# Minibinder design against a Tn5 transposase dimerisation domain

The target was a protein from Gammaproteobacteria containing a Tn5 transposase dimerisation domain. Its binding site was a largely hydrophobic surface formed by several helices and bordered by loops and charged side chains.

Target sequence: MLARECPDASCHIVFTEEEWKVAYMMAHHKKPPNKPIPLSKMLNLIAQFGGYLNRKNDGEPGPTAIWIGLQRLRNFIKAKNVYDGISI

Starting binder, 71 residues: DDEEARLTRRILLLIILKYLMKILEVIEESREGGGEEDEERAIEEVVKVLKQMPRNLEKFYEYVREKRRRR

Co-folded model of the target and the binder:
Amino acid sequence: MLARECPDASCHIVFTEEEWKVAYMMAHHKKPPNKPIPLSKMLNLIAQFGGYLNRKNDGEPGPTAIWIGLQRLRNFIKAKNVYDGISI
Amino acid sequence: DDEEARLTRRILLLIILKYLMKILEVIEESREGGGEEDEERAIEEVVKVLKQMPRNLEKFYEYVREKRRRR
């Protein structure tokens, strides 16, 4: 209904702000944008964390790469939250 | 094969796996608690996640259908 300029669905329908921002920062080493990225971009970031290199010019990320990528993102967030929760 | 259709299938897979991981996390946490009340709360949380999953999949599916329509 509101997808006037962006044909890809936003990742915010399934990912929290923390999840997509941490994914962005881990992948790009840059400040994340203020608006949620598209699900297609989130897919690529997650798959890269799972070992998908996007080099073979023909493959889409498989379920194993996506699953491992999701697990790694959870671990990145746990590490961040531990660091943030320590008074140092 | 339509490149758009392949992307749509992979995004659906991502969404399904995301919810599955959340459900497994809830179950793992309830096992660490060990109490009967913790198990009931875990079941309620899993049910809550399962109720939300179809809604978000439907939202994505409506987006895909609108994109496939000519306008």
């Amino acid at each position: 209904m509101l997808a006037r300029e962006c044909p890809d669905a936003s990742c915010h329908i399934v990912f929290t702000e923390e999840e997509w921002k941490v994914a962005y920062m881990m992948a790009h080493h840059k400040k994340p944008p203020n608006k949620p990225i598209p699900l297609s971009k989130m897919l690529n970031l997650i798959a890269q964390f799972g070992g998908y290199l996007n080099r073979k010019n023909d493959g889409e990320p498989g379920p194993t790469a996506i699953w491992i990528g999701l697990q790694r993102l959870r671990n990145f967030i746990k590490a961040k939250n531990v660091y943030d929760g320590i008074s140092i | 094969d339509d490149e758009e259709a392949r992307l749509t299938r992979r995004i659906l897979l991502l969404i399904i796996l995301k919810y599955l991981m959340k459900i497994l996390e809830v179950i793992e946490e309830s096992r660490e608690g060990g109490g009967e009340e913790d198990e009931e709360r875990a079941i309620e949380e899993v049910v809550k996640v399962l109720k939300q999953m179809p809604r978000n999949l439907e939202k994505f599916y409506e987006y895909v259908r609108e994109k496939r329509r000519r306008r």

All structures and binding effects described here were computed, with no experimental measurement behind them.

The binder's first helix lay across target Phe15, Leu43, Ile66, Trp67 and Leu70, with target Glu60 near one end and Arg74 near the other. Its second helix met the target around Asp8 and Ile13. Each candidate changed the running best, initially the starting binder.

## The first helix and the target's hydrophobic face

L13V was predicted to be harmless, with no clear gain. On the binder's first helix, valine packed against target Pro63 and Ile66 just as leucine had, suggesting that a shorter side chain sufficed there. The starting binder remained the running best.

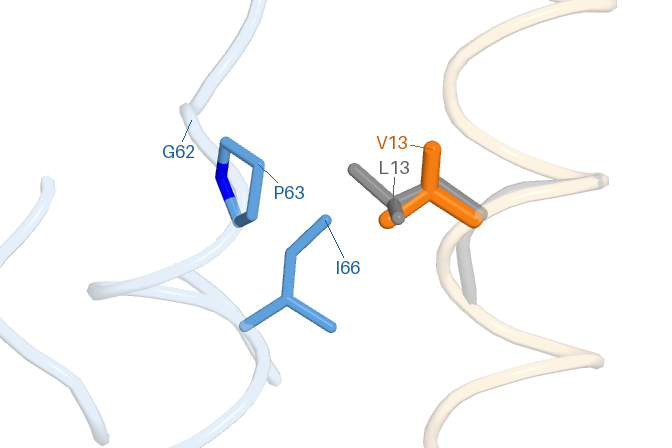
L13V beside target Gly62, Pro63 and Ile66, with the old side chain in gray, the new one in orange and target residues in blue. Dashes in these pictures mark polar contacts in a single prediction; the text counts only contacts that most of the models share.

E4L + L13T + N56S was predicted to boost binding and became the running best. Binder Thr13 kept the contacts with target Pro63 and Ile66, Ser56 preserved the second helix's hydrogen bond to the backbone of target Ile13, and position 4 had no steady contact before or after. Binder Arg10 gained packing on target Leu43 and Pro61 but lost its backbone hydrogen bond to the latter. No single change could be credited.

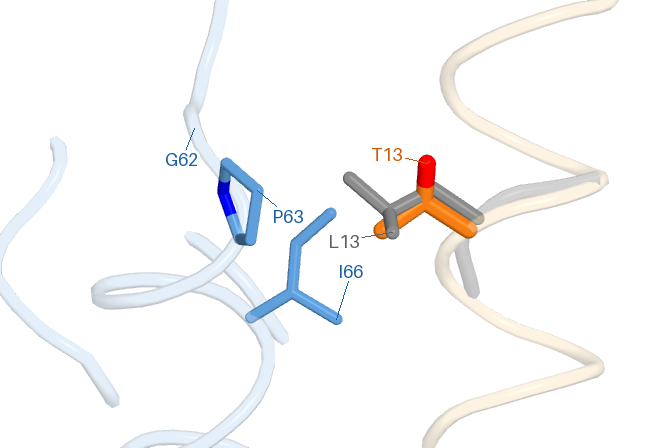
L13T with target Gly62, Pro63 and Ile66.

With L17V + K59Y + K67H, predicted affinity was lower, and the changes were dropped. Binder Val17 retained leucine's contacts with target Pro63, Ile66 and Trp67 and added Leu70. On the second helix, Tyr59 rested on target Ile13 as lysine had, while position 67 stayed free of steady contacts. These contacts did not explain the decline.

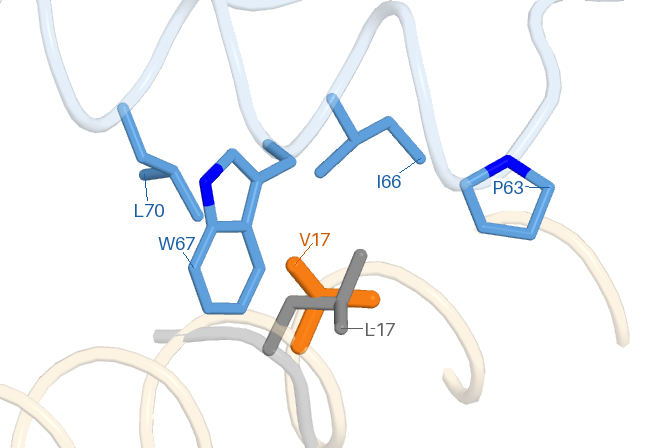
L17V among target Pro63, Ile66, Trp67 and Leu70.

K18Y was predicted to be advantageous and was carried forward. Midway along the first helix, lysine had packed on target Val14, Phe15 and Leu70 and formed a salt bridge with Glu19. Tyrosine packed on target Val14, Phe15 and Glu19, and hydrogen-bonded to both Glu19 and the Val14 backbone. Binder Lys22 took over the salt bridge. A ring with a polar tip probably suited this boundary between hydrophobic and charged surface.

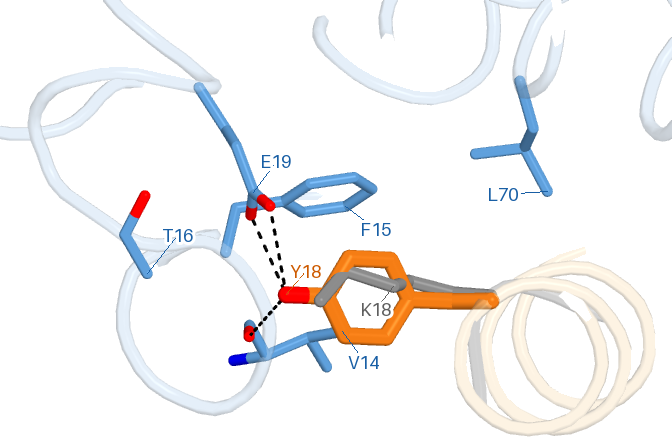
K18Y with target Val14, Phe15, Thr16, Glu19 and Leu70.

## The ends of the first helix

L7F + E25A + K67A was predicted to be helpful and became the running best. Binder Phe7 kept leucine's contact with target Ser40 and also reached Cys6, which binder position 67 no longer touched. Ala25 gave up most of glutamate's contact with target Arg74, whose salt bridge partner switched from binder Glu28 to Glu29. Binder Ile11 gained packing on target Leu43. The benefit could not be divided among the changes.

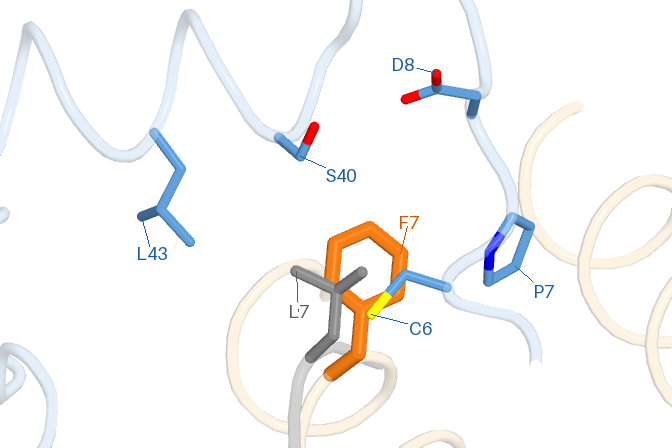
L7F near target Cys6, Pro7, Asp8, Ser40 and Leu43.

D2S + E3A + R10H left predicted affinity about level and was not kept. Binder His10 still packed on target Leu43 and Glu60, replacing arginine's salt bridge with hydrogen bonds to Glu60 and the Pro61 backbone. Binder position 2 remained without a steady partner, and position 3 only grazed the target in either form.

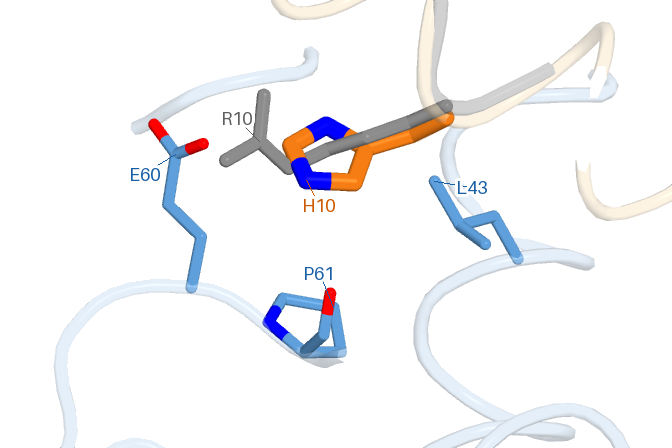
R10H beside target Leu43, Glu60 and Pro61.

F7L + R10S + I11Q was predicted to be tolerated, without displacing the running best. Binder Leu7 and Ser10 made only faint contacts, giving up firm packing and the salt bridge to target Glu60. Gln11 kept target Leu39, lost Leu43 and hydrogen-bonded to Asp8. New packing by binder Leu14 on target Ile66, and by binder Phe60 on target Ile13 and Leu39, may have compensated.

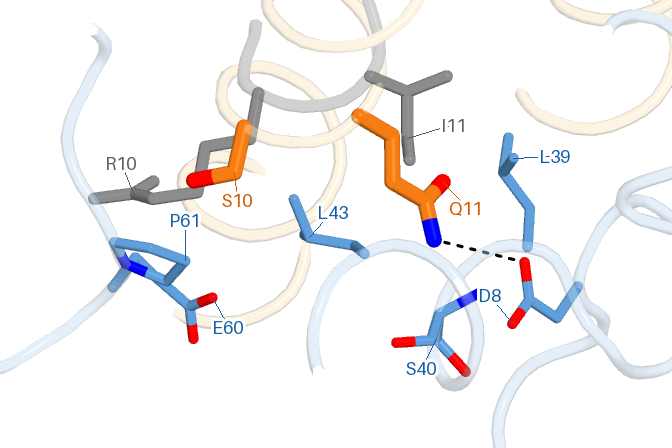
R10S and I11Q with target Asp8, Leu39, Ser40, Leu43, Glu60 and Pro61.

M21L + E29Q + S56R was predicted to diminish binding sharply and was discarded. Binder Leu21 matched methionine's contacts with target Trp67, Leu70, Gln71 and Arg74. Neutral Gln29 lost the salt bridge to target Arg74, and the one between binder Lys22 and target Glu19 also disappeared. Binder Arg56 kept the backbone hydrogen bond to target Ile13 and added packing there. Lost charge pairing, leucine's branching or arginine's bulk could each have contributed.

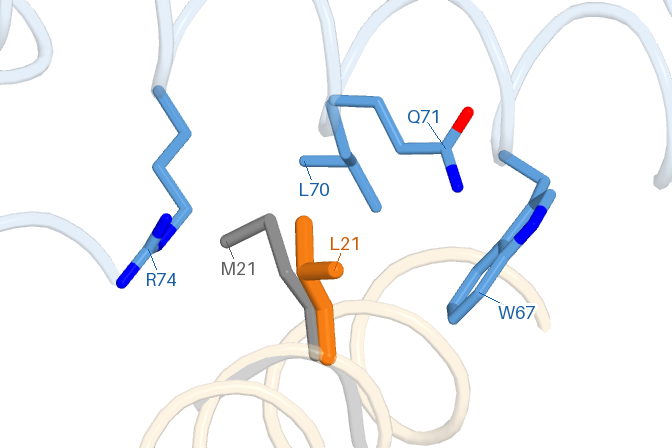
M21L against target Trp67, Leu70, Gln71 and Arg74.

## The middle of the first helix

For L14I + L17M + R70K, predicted affinity was much lower, so the running best stood. Binder Leu14 had touched target Phe15, Leu43 and Leu70, whereas isoleucine reached only Leu43. Met17 retained leucine's partners, and Lys70 lost a marginal contact with target Glu5. Binder Phe7, Ile11 and Thr13 also lost packing, despite new polar contacts elsewhere. Isoleucine branches closer to the backbone and may have fitted poorly, although it was not tested alone.

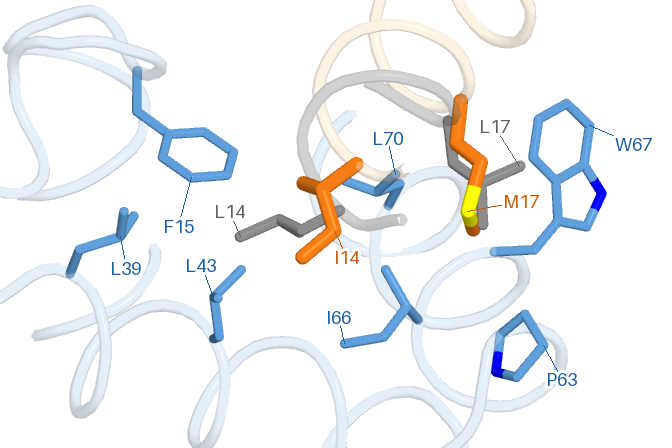
L17M and L14I with target Phe15, Leu39, Leu43, Pro63, Ile66, Trp67 and Leu70.

L17W was predicted to be severely damaging and was rejected. Of leucine's partners on the target, Pro63, Ile66 and Trp67, tryptophan kept only Trp67. The binder shifted: its Arg10 left target Glu60 for Leu2 and Glu5, while its Phe7 and Ile11 lost target Ser40 and Leu43, respectively. The double ring was probably too large to fit with the helix in its original position.

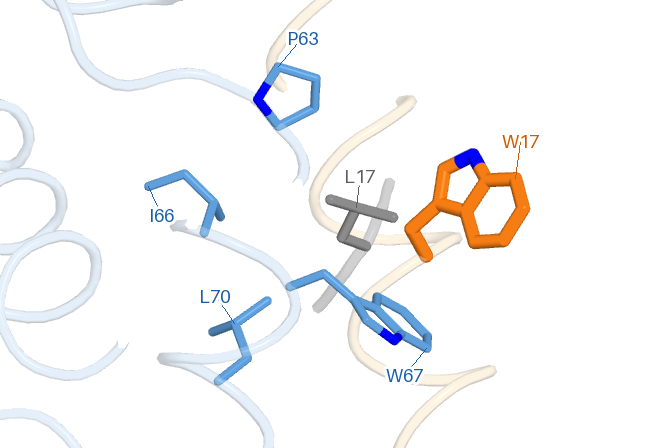
L17W with target Pro63, Ile66, Trp67 and Leu70.

E3M + L14F + E29Y was predicted to be very harmful and was also set aside. Binder Phe14 kept target Phe15 and Leu70 but traded Leu43 for Leu2 and Val14. Met3 went from a glancing contact to packing on target Glu5, and Tyr29 exchanged the Arg74 salt bridge for contacts with target Asn75 and Lys78. The binder shifted here too, losing contacts with target Ser40, Leu43 and Glu60. Extra bulk at position 14 was a plausible but unproven cause.

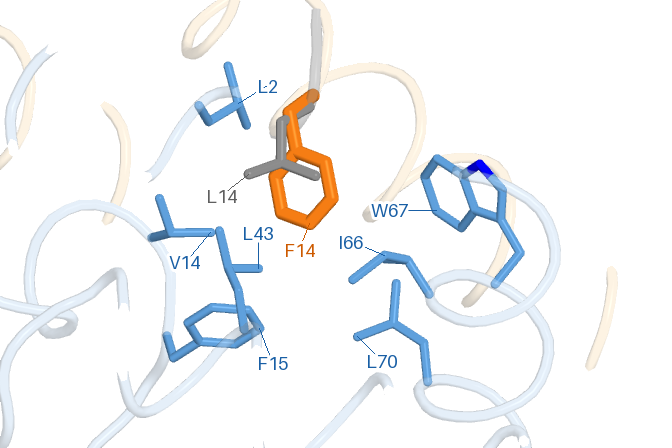
L14F with target Leu2, Val14, Phe15, Leu43, Ile66, Trp67 and Leu70, shown with the old binder superimposed on the new pose.

## The second helix and the target's N-terminal region

F60L was predicted to diminish binding and was not adopted. Binder Phe60 had only brushed target Ile13 and Leu39, and leucine brushed Ile13 alone. Binder Ile11 also lost target Leu43. Such light contacts hardly explained the result, though the ring may have supported the packing between the binder's own helices.

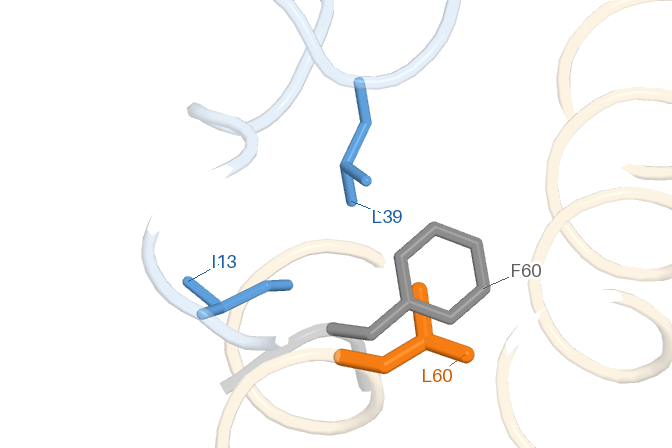
F60L near target Ile13 and Leu39.

Predicted affinity was lower for D2E + Y63E + A67I, which was dropped. Binder Tyr63 had lain against target Asp8 and Ala9, but glutamate kept only Ala9. Ile67 added a contact with target Pro7, and position 2 still had no steady partner. Replacing a ring with a negative charge near target Asp8 may have cost packing and introduced repulsion.

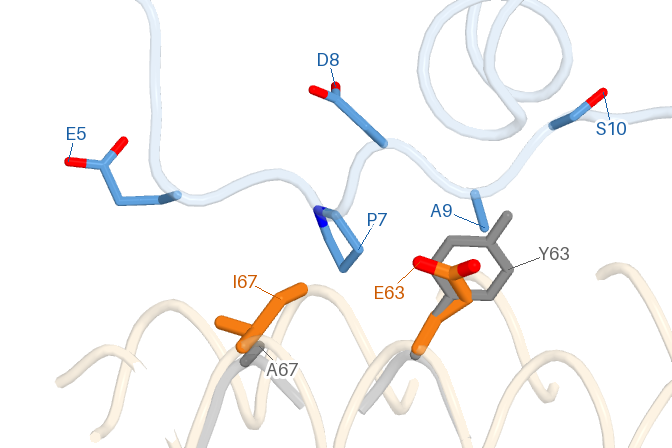
Y63E and A67I along target Glu5, Pro7, Asp8, Ala9 and Ser10.

## The surface around target Glu60 and Trp67

F7L + R10A + V64M was predicted to be harmless and left the running best in place. Binder Leu7 kept target Ser40 and exchanged Cys6 for Glu60. Ala10 still touched target Leu43 and Glu60, without a salt bridge, and position 64 had no steady contact either way. Binder Leu14 gained target Ile66, while Ile11 lost target Leu43 and Glu29 lost target Arg74. Neither lost contact therefore appeared indispensable.

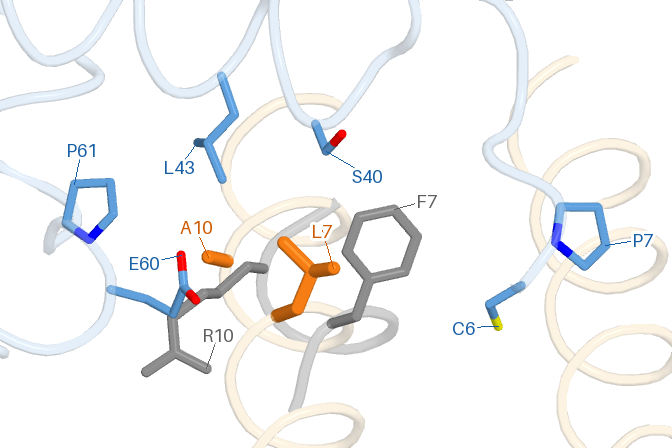
R10A and F7L with target Cys6, Pro7, Ser40, Leu43, Glu60 and Pro61.

R6F + L17Y + F60Y was predicted to be harmful and was not retained. Binder Phe6 packed on target Glu60, which arginine had only grazed, and Tyr60 settled more firmly against target Ala9, Ile13 and Leu39. Tyr17 kept leucine's partners, but binder Tyr18 lost its contact with target Leu70. The added packing did not account for the decline, although the ring at position 17 may have crowded its neighbours.

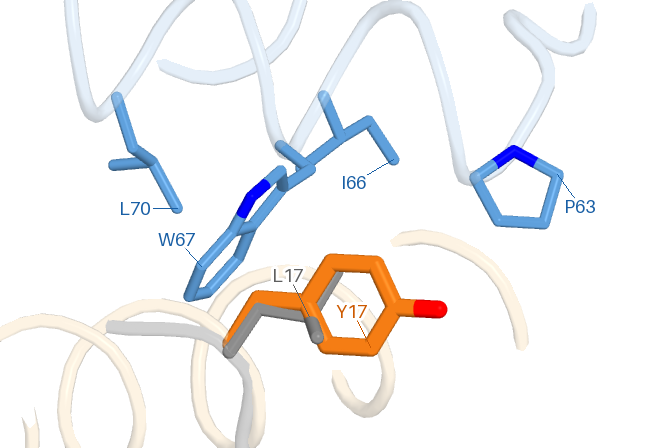
L17Y beside target Pro63, Ile66, Trp67 and Leu70.

L17Y + L24E + S56D was predicted to diminish binding, leaving the running best unchanged. Binder Tyr17 again kept leucine's partners, and Tyr18 again lost target Leu70. Glu24 abandoned target Trp67 for a hydrogen bond to Gln71 and a salt bridge to Arg74. Asp56 lost the backbone hydrogen bond to target Ile13 and touched Val14 instead. The shared L17Y change was a reasonable suspect, but these other losses offered equally plausible explanations.

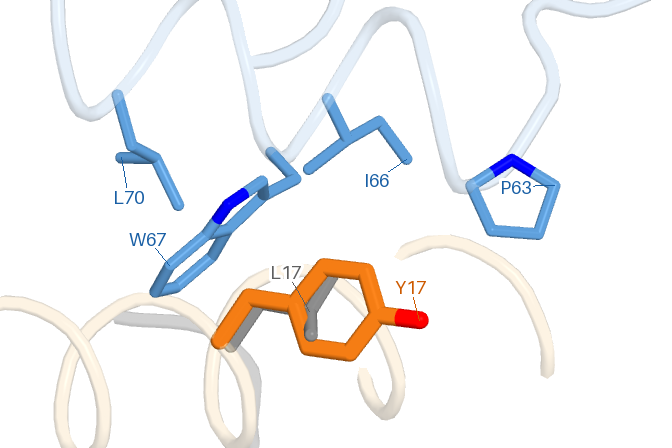
L17Y with target Pro63, Ile66, Trp67 and Leu70, in the candidate also carrying L24E + S56D.

R10A alone was predicted to be tolerated, with no gain to carry forward. Alanine still touched target Glu60 but lost the salt bridge and the packing on Leu43, while binder Leu14 gained target Ile66. Together with the histidine and serine candidates, this suggested that the salt bridge contributed little overall, as is common for charge pairs at an interface's edge.

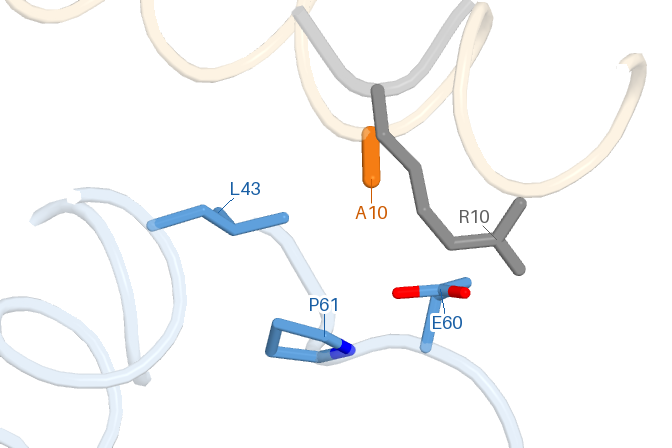
R10A with target Leu43, Glu60 and Pro61.

## What the predictions favor

The best design overall carried E4L + L7F + L13T + K18Y + E25A + N56S + K67A. Its predicted binding was far better than the starting binder's, and its interface was modelled with confidence.

Final binder: DDELARFTRRILTLIILYYLMKILAVIEESREGGGEEDEERAIEEVVKVLKQMPRSLEKFYEYVREARRRR

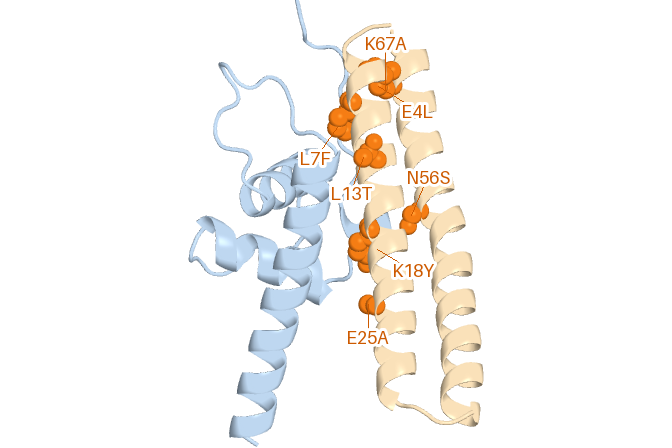
The final complex, with the target in pale blue, the binder in pale orange and side chains that differ from the start as orange spheres.

The predictions favor a helix with medium-sized hydrophobic side chains at its centre: binder Leu14 against target Phe15, Leu43 and Leu70, and binder Leu17 against target Pro63, Ile66 and Trp67. Every candidate that replaced either leucine fared worse, though only L17W was tested alone. Binder Leu20, Met21 and Leu24 extended the cover over target Trp67 and are reasonable to preserve.

At binder position 18, the predictions favor tyrosine, which can pack on target Phe15 while hydrogen-bonding to Glu19 and the Val14 backbone. On the second helix they favor Phe60 over leucine and, less certainly, a small neutral hydrogen-bonding residue at 56 and a ring at 63. Binder positions 7, 10 and 13 appear more permissive.

The changes to avoid, on these predictions, are large rings at binder position 17 and, more tentatively, altered shape at 14, acidic residues at 56 or 63, and trading the packing on target Trp67 for polar contacts at the rim.